The target is a PqqD family protein from an uncultured Sphingomonas species. The binding site spans its strands, the adjoining loops and nearby helices, and the binder is a 94-residue miniprotein.

Target sequence: MRISEDTLFARATSLLEAEVDDELVALDVKLGKCFGFNPVATSTWKLLAQTRSFAELRRELMEEYEVNAERCTEELAALLHELVETGLAEQVEAAADAR

Starting binder sequence: MKVREFRPGITQISKELLKILIEIIELIKNGKSPEEIAEKIKKIFTSPRERKLFALLIAKVAREYLKSGGDASEEEAEAIEEYAEGILEKLSEQ

Folding the sequences together gives this model.
């Protein structure tokens, strides 16, 4: 799997969610899995209420958090990879990536 | 800005806790009272923050799983909302 600036991510829509303060839990009843999201992961999850590119997610997070672009890129890529691996999100491949 | 740490993370809830959450969902499906659900949540979670977080999750489950498999009437929707609010109210009582 490759993540580029234009790679799009969509979150799963079949989850039941609850939020207190700046943290969230999401339950996937079908798969029998439940996940907790820390504050930054919660922010990212909320941005994914709409399909968004990697660049859009990074821009929004850097506006909300005091973090440089290199650190945000590394950490956001790692989070997105974990969301995809666990089935909480999916990557929509950009056509440019294929050619 | 005040945010001091940028460390995004998710954590899978433990297998034991997940089994308990699934059990609570089954109790809701079997028509257990809001009081019974709240008592189960209180026994599992001792932290007020965790109680509130999982109570909100369980209340959302109640709303979703008590709907009839289609369009709910206005009366049915109101009853489902009262049930969910009952769980949250019992958790706020000590």
């Amino acid at each position: 799997m490759r993540i580029s600036e234009d790679t799009l991510f969509a979150r799963a829509t079949s989850l039941l969610e609850a939020e207190v303060d700046d943290e969230l839990v999401a339950l996937d009843v079908k798969l029998g899995k439940c996940f907790g999201f820390n504050p930054v992961a919660t922010s990212t999850w909320k941005l994914l209420a709409q399909t968004r590119s990697f660049a859009e997610l990074r821009r929004e997070l850097m506006e909300e958090y005091e973090v440089n672009a290199e650190r945000c890129t590394e950490e956001l890529a790692a989070l997105l990879h974990e969301l995809v691996e666990t089935g909480l999100a999916e990557q929509v491949e950009a056509a440019a990536d294929a050619r | 800005m005040k945010v001091r740490e940028f460390r995004p993370g998710i954590t899978q809830i433990s297998k034991e806790l997940l089994k308990i959450l699934i059990e609570i969902i089954e109790l809701i499906k079997n028509g257990k009272s809001p009081e019974e659900i709240a008592e189960k949540i209180k026994k599992i979670f001792t932290s007020p923050r965790e109680r509130k977080l999982f109570a909100l999750l369980i209340a959302k489950v109640a709303r979703e799983y008590l709907k009839s498999g289609g369009d709910a009437s206005e009366e049915e929707a109101e009853a489902i909302e009262e049930y969910a609010e009952g769980i949250l109210e019992k958790l706020s009582e000590q």

Every structure and outcome here is computed, and none is measured. All mutations are in the binder, and each design is built on and compared with the incumbent, the best design so far.

## Design 1

The starting binder's Leu53 rests on target Ala18, Glu19, Val20 and Val25, and its Glu64 on target Leu16. What do L53K and E64H do?

Prediction: Binding is essentially unchanged, and the incumbent stays. Lys53 forms a salt bridge with target Glu23 but leaves Ala18 and Glu19, perhaps an even trade. His64 touches target Leu16 and Val29.

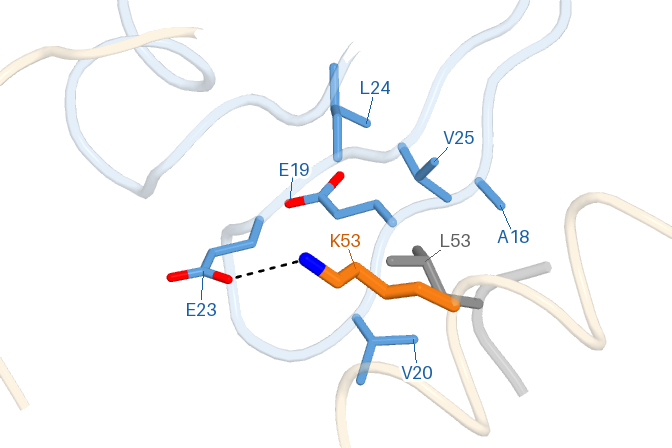
L53K beside target Val20, Glu23 and Val25, with the old side chain gray, the new one orange and target residues blue in all close-ups. Only one of the repeated predictions is pictured each time, with dashes for its possible hydrogen bonds; only those that persist from model to model count as bonds in the text.

## Design 2

Binder Arg7 hydrogen-bonds through its backbone to target Asn38, Leu53 covers target Val20 and Val25, and Leu57 meets target Leu16, Glu17 and Leu27. How do R7H, L53D and L57M fare?

Prediction: They come out behind, with no reliable binding pose. Aspartate may be a poor fit among the target's valines and glutamates.

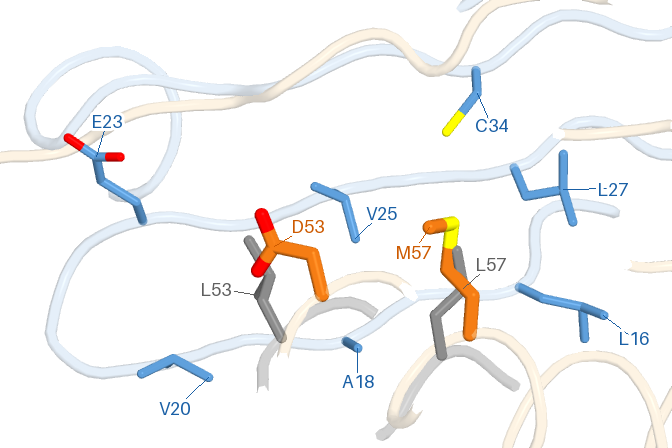
L57M and L53D overlaid on the incumbent's pose, near target Leu16, Val20, Val25 and Leu27.

## Design 3

Binder Met1 grazes target Glu66, and Arg7 lies near the like-charged target Arg71. Between them, Phe6 nestles among target Val40, Leu61, Tyr65, Val67, Cys72 and Glu75. What follows from M1N, F6Y and R7E?

Prediction: The trio is predicted to impair binding, and the pose becomes uncertain. Tyrosine's hydroxyl may be costly to bury in this largely nonpolar pocket.

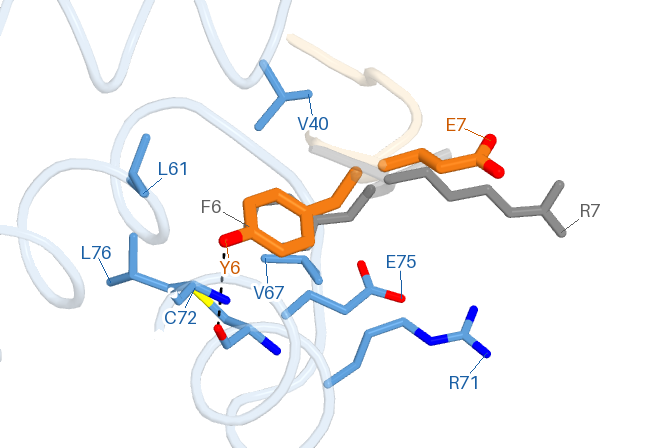
F6Y and R7E with target Val40, Leu61, Val67, Arg71 and Glu75.

## Design 4

Binder Gln12 lies against target Phe35, Leu57 and Val61 both touch target Leu16, and Tyr65 has no lasting contact. What about Q12A, L57R, V61I and Y65W?

Prediction: This set is predicted to destabilize the complex, which takes no dependable pose. Placing arginine among the target's leucines is one possible cause.

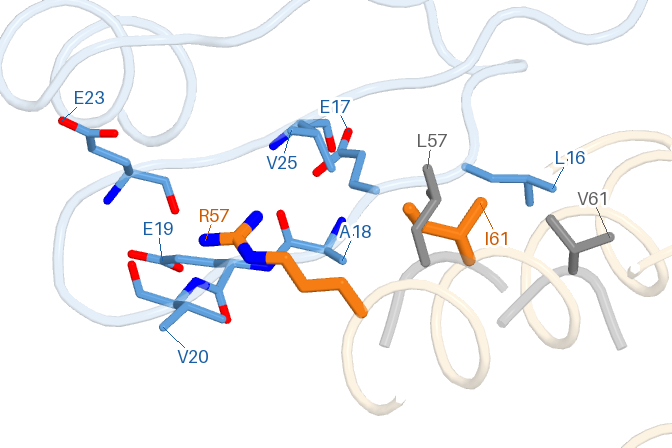
L57R and V61I overlaid on the incumbent's pose, near target Leu16, Glu17 and Val25.

## Design 5

Binder Arg49 forms a salt bridge with target Glu23, Val61 touches target Leu16, and Gln94 has no steady partner. How does the complex respond to R49K, V61A and Q94N?

Prediction: The design comes out ahead and becomes the incumbent, carrying all three mutations forward. Lys49 pairs with target Asp22 and leans on Val20, while Ala61 only brushes target Leu16 and Leu27. Binder Lys60 gains a hydrogen bond to the backbone of target Glu17. The smaller residue at 61 may let the helix settle differently, though no mutation is tested alone.

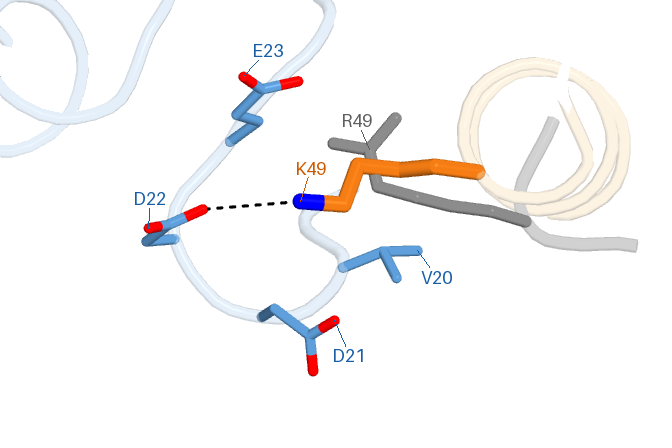
R49K beside target Val20, Asp21, Asp22 and Glu23.

## Design 6

Binder Leu53 and Leu57 together cover target Leu16 through Val20, plus Val25 and Leu27. Binder Glu64 touches target Leu16, and Tyr65 skims target Val29. Where do L53F, L57V, E64Y and Y65E lead?

Prediction: Weaker binding is expected. Phe53 adds target Glu23 and Leu24, Tyr64 stays on target Leu16, and Glu65 has no stable contact. Val57 keeps only target Val25 and Leu27, suggesting it is too short to span the patch.

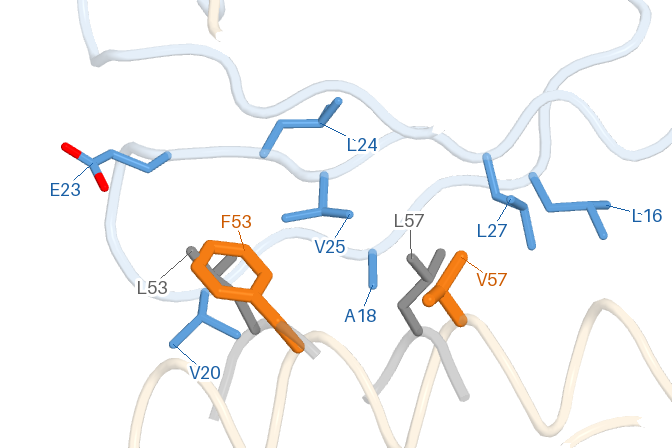
L53F and L57V with target Leu16, Val20, Val25 and Leu27.

## Design 7

Binder Gln12 meets target Phe35, Lys49 pairs with target Asp22, and Tyr65 lightly touches target Val29. What is the effect of Q12Y, K49I and Y65F?

Prediction: They come out far behind, without a trustworthy pose. Isoleucine cannot form the salt bridge, and replacing Gln12 may add to the cost.

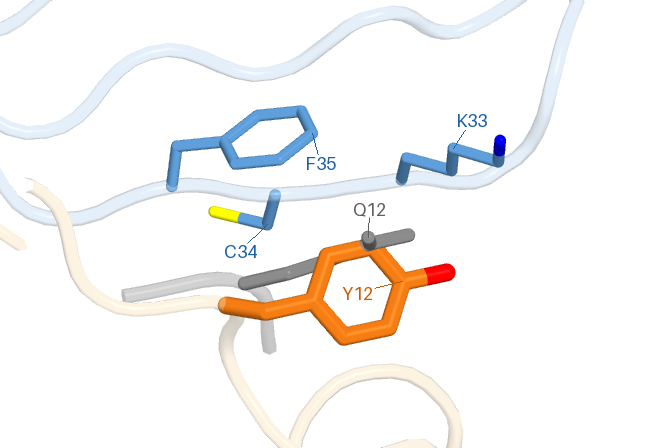
Q12Y beside target Lys33, Cys34 and Phe35.

## Design 8

Binder Gln12, Phe54 and Glu64 rest on target Phe35, Val25 and Leu16 respectively, while Ile25 grazes target Leu27. How do Q12S, I25L, F54E and E64I compare?

Prediction: They are predicted to impair binding severely, leaving the pose unresolved. One plausible reason is that Glu54 puts a charge where an aromatic ring covered valine.

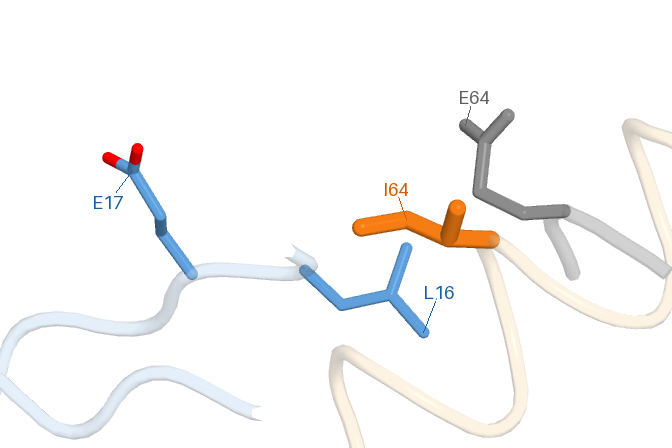
E64I near target Leu16 and Glu17.

## Design 9

Binder Ile28 makes no steady contact, and Glu64 lies on target Leu16. What happens with I28V and E64H?

Prediction: The pair is predicted to stabilize the complex, and both enter the new incumbent. Val28 stays clear of the target and His64 still touches Leu16, so the contacts do not explain the gain. Shedding a negative charge near an acidic target may help, although E64H brings no net gain alongside L53K in design 1.

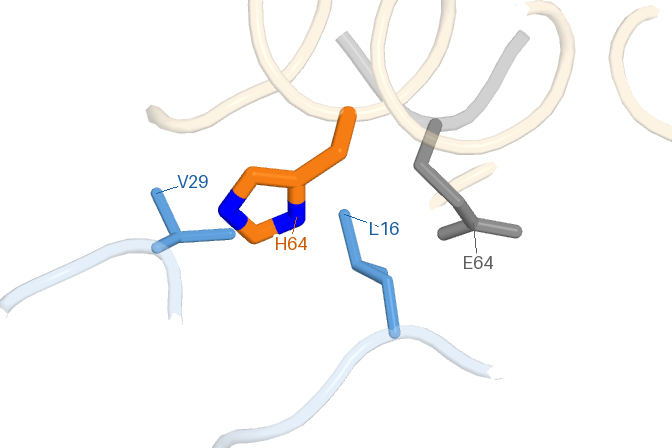
E64H with target Leu16 and Val29.

## Design 10

Binder Val3 brushes target Glu66, Phe6 fills its pocket, and Pro8 lies against target Val40, Glu75 and Leu79. Binder Lys60 bonds to the backbone of target Glu17. What do V3N, F6Y, P8N and K60I bring?

Prediction: A large loss of binding is expected, and no convincing pose emerges. Tyr6 is again a suspect, and isoleucine's side chain cannot donate Lys60's hydrogen bond.

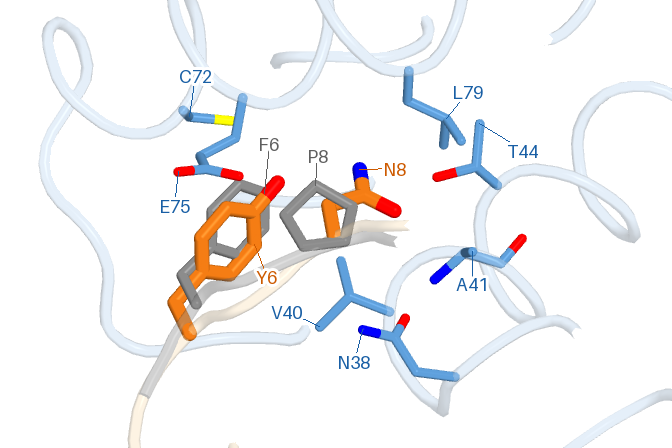
F6Y and P8N near target Val40, Cys72, Glu75 and Leu79.

## Design 11

Binder Ile10 sits among target Phe37, Glu82 and Leu83, and Gln12 on target Phe35. Binder Leu18 covers target Gly32 and Lys33, while Arg4 grazes target Pro39. How do R4K, I10F, Q12N and L18R fare?

Prediction: The design falls far behind, and its pose is unreliable. A rigid ring may fit poorly at 10, and Arg18 may repel target Lys33.

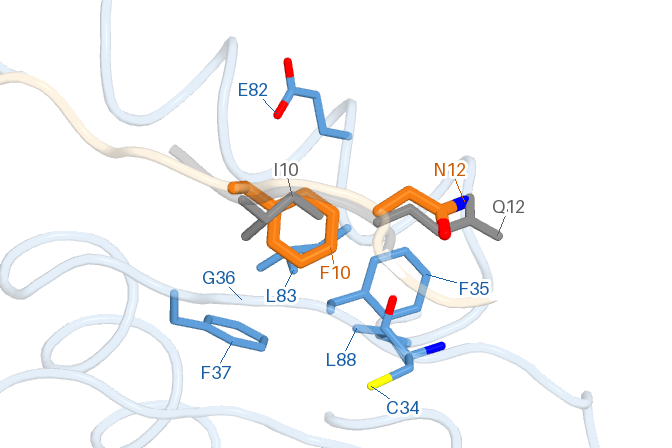
I10F and Q12N with target Phe35, Phe37, Glu82 and Leu83.

## Design 12

Binder Met1 and Arg4 lightly touch target Glu64 and Pro39 respectively. Binder Pro8 meets target Val40, Glu75 and Leu79, and Leu18 target Gly32 and Lys33. What results from M1E, R4Y, P8A and L18K?

Prediction: These are predicted to destabilize the complex greatly. Ala8 keeps proline's partners and adds a backbone hydrogen bond to target Glu75, but Glu1 and Tyr4 have no steady contact. Lys18 leaves target Lys33, possibly through charge repulsion.

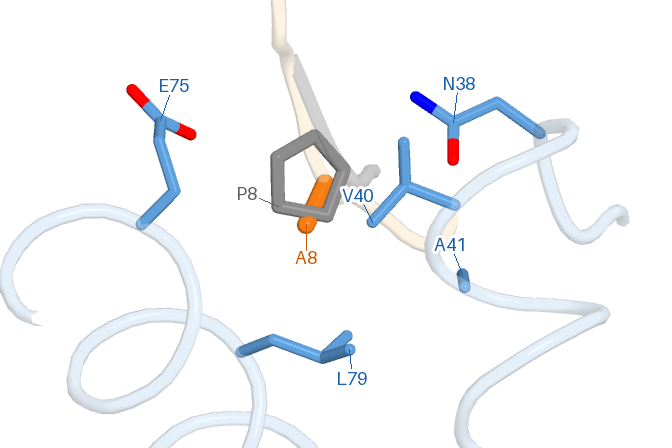
P8A beside target Val40, Glu75 and Leu79.

## Design 13

Binder Pro8 still rests on target Val40, Glu75 and Leu79. Binder Tyr65 touches target Val29, and Tyr83 has no regular partner. What do P8N, Y65T and Y83R change?

Prediction: The design comes out about level, so the incumbent remains. Neither Thr65 nor Arg83 holds a contact. Asn8 loses target Val40 but keeps Leu79 and bonds through its backbone to Glu75, which may compensate.

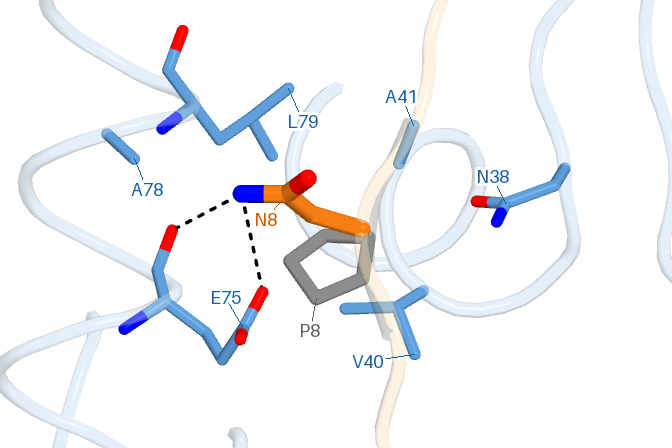
P8N with target Val40, Glu75 and Leu79.

## Design 14

Binder Pro8 and Ile10 lie against the target's Leu79 and Leu83 respectively, and Leu53 spans target Glu19, Val20, Glu23, Leu24 and Val25. What about P8I, I10Q and L53N?

Prediction: They are predicted to impair binding sharply, with no credible pose. Polar amides at 10 and 53 probably suit these nonpolar patches poorly.

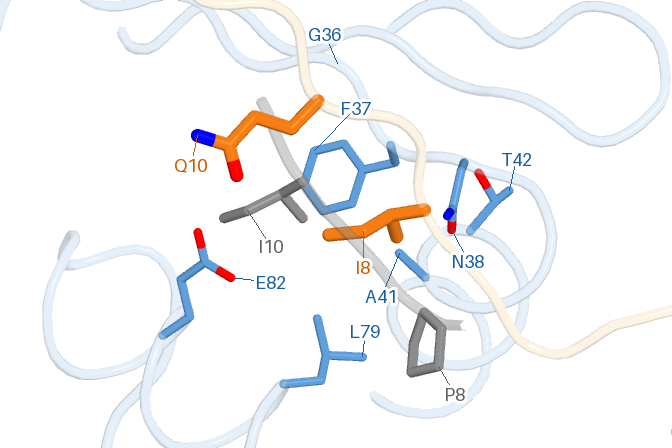
P8I and I10Q overlaid on the incumbent's pose, near target Phe37, Leu79 and Glu82.

## Design 15

Binder Thr11 pairs backbone to backbone with target Gly36, while Pro8 touches target Val40, Glu75 and Leu79. How does P8N do alongside T11V?

Prediction: This pair comes out behind. Both positions keep their partners, though binder Lys52 loses target Val20 and Leu53 loses target Leu24. Asn8 lacks the hydrogen bond it has in design 13, but the contacts give no clear cause.

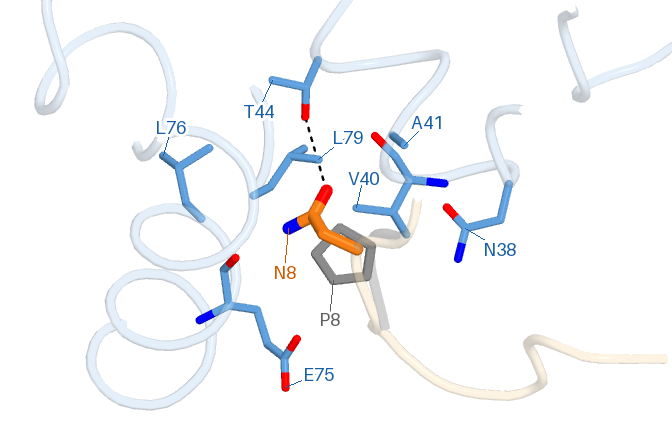
P8N near target Asn38, Val40, Glu75 and Leu79.

## Design 16

Binder Ile10 contacts target Phe37, Glu82 and Leu83, and Leu18 target Gly32 and Lys33. Binder Arg4 grazes target Pro39, and Leu56 skims target Ala18, Glu19 and Val20. What follows from R4M, I10M, L18V and L56M?

Prediction: They are predicted to improve binding, and all four pass into the new incumbent. Met10 additionally reaches target Phe35, Thr86 and Leu88, Met4 settles on target Pro39 and Tyr65, and Val18 adds target Cys34. Met56 remains peripheral, while binder Lys2 gains salt bridges to target Asp22 and Glu64. Broader nonpolar packing is a likely reason, though no single mutation can take the credit.

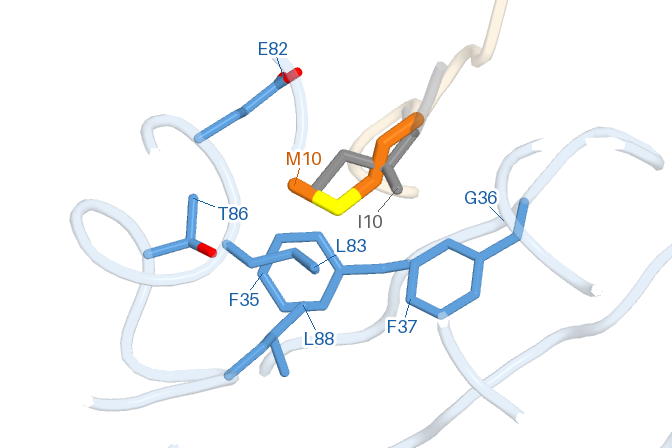
I10M among target Phe35, Phe37, Leu83, Thr86 and Leu88.

## Design 17

Binder Arg7 bonds through its backbone to target Asn38, Val18 covers target Gly32, Lys33 and Cys34, and Met56 brushes target Ala18 through Val20. How do R7E, V18L and M56K compare?

Prediction: The complex is expected to be less stable. Glu7 keeps the backbone bond, and Lys56 touches target Val20 and bonds to the backbone of Glu19. Leu18 only skims its neighbors, and this looser fit may contribute.

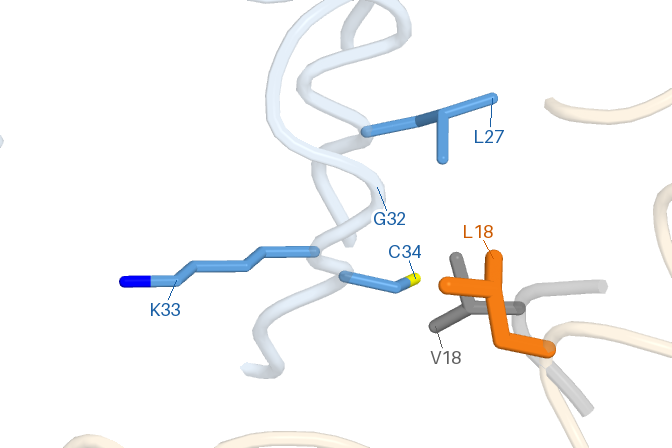
V18L beside target Leu27, Gly32, Lys33 and Cys34.

## What this target wants

Design 16 is the overall best, far ahead of the starting binder in the prediction and with a confidently modelled interface. It carries R4M, I10M, L18V, I28V, R49K, L56M, V61A, E64H and Q94N.

Final binder sequence: MKVMEFRPGMTQISKELVKILIEIIELVKNGKSPEEIAEKIKKIFTSPKERKLFAMLIAKAARHYLKSGGDASEEEAEAIEEYAEGILEKLSEN

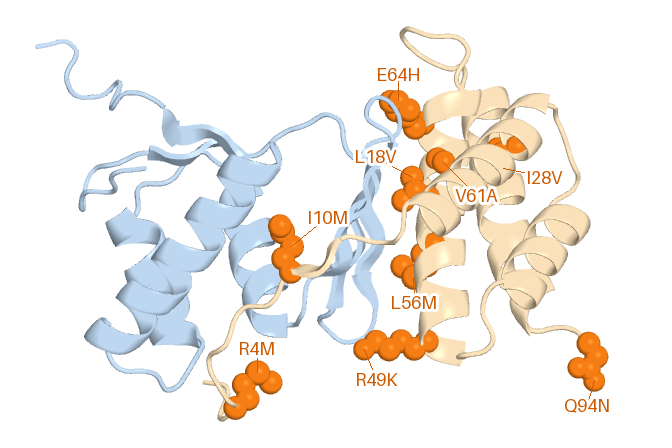
The final complex, with the target pale blue, the binder pale orange and side chains that differ from the start as orange spheres.

The predictions favor a binder whose Gly9, Thr11 and Ile13 form backbone hydrogen bonds with target Asn38, Gly36 and Cys34. Around this strand they favor phenylalanine at 6 in the pocket by target Val40 and Leu61, flexible methionines at 4 and 10, glutamine at 12 and a compact valine at 18.

On the binder's third helix, they favor nonpolar Leu53, Phe54 and Leu57 over the target's Leu16, Val20, Val25 and Leu27. Lysines at binder positions 2 and 49 meet the target's acidic residues, and Lys60 bonds to its backbone.

Because the mutations come in groups, the warnings are tentative. The predictions disfavor designs with tyrosine at 6, phenylalanine or glutamine at 10, a replacement for Gln12, positive charge at 18, acidic residues at 53 or 54, or the loss of Leu57.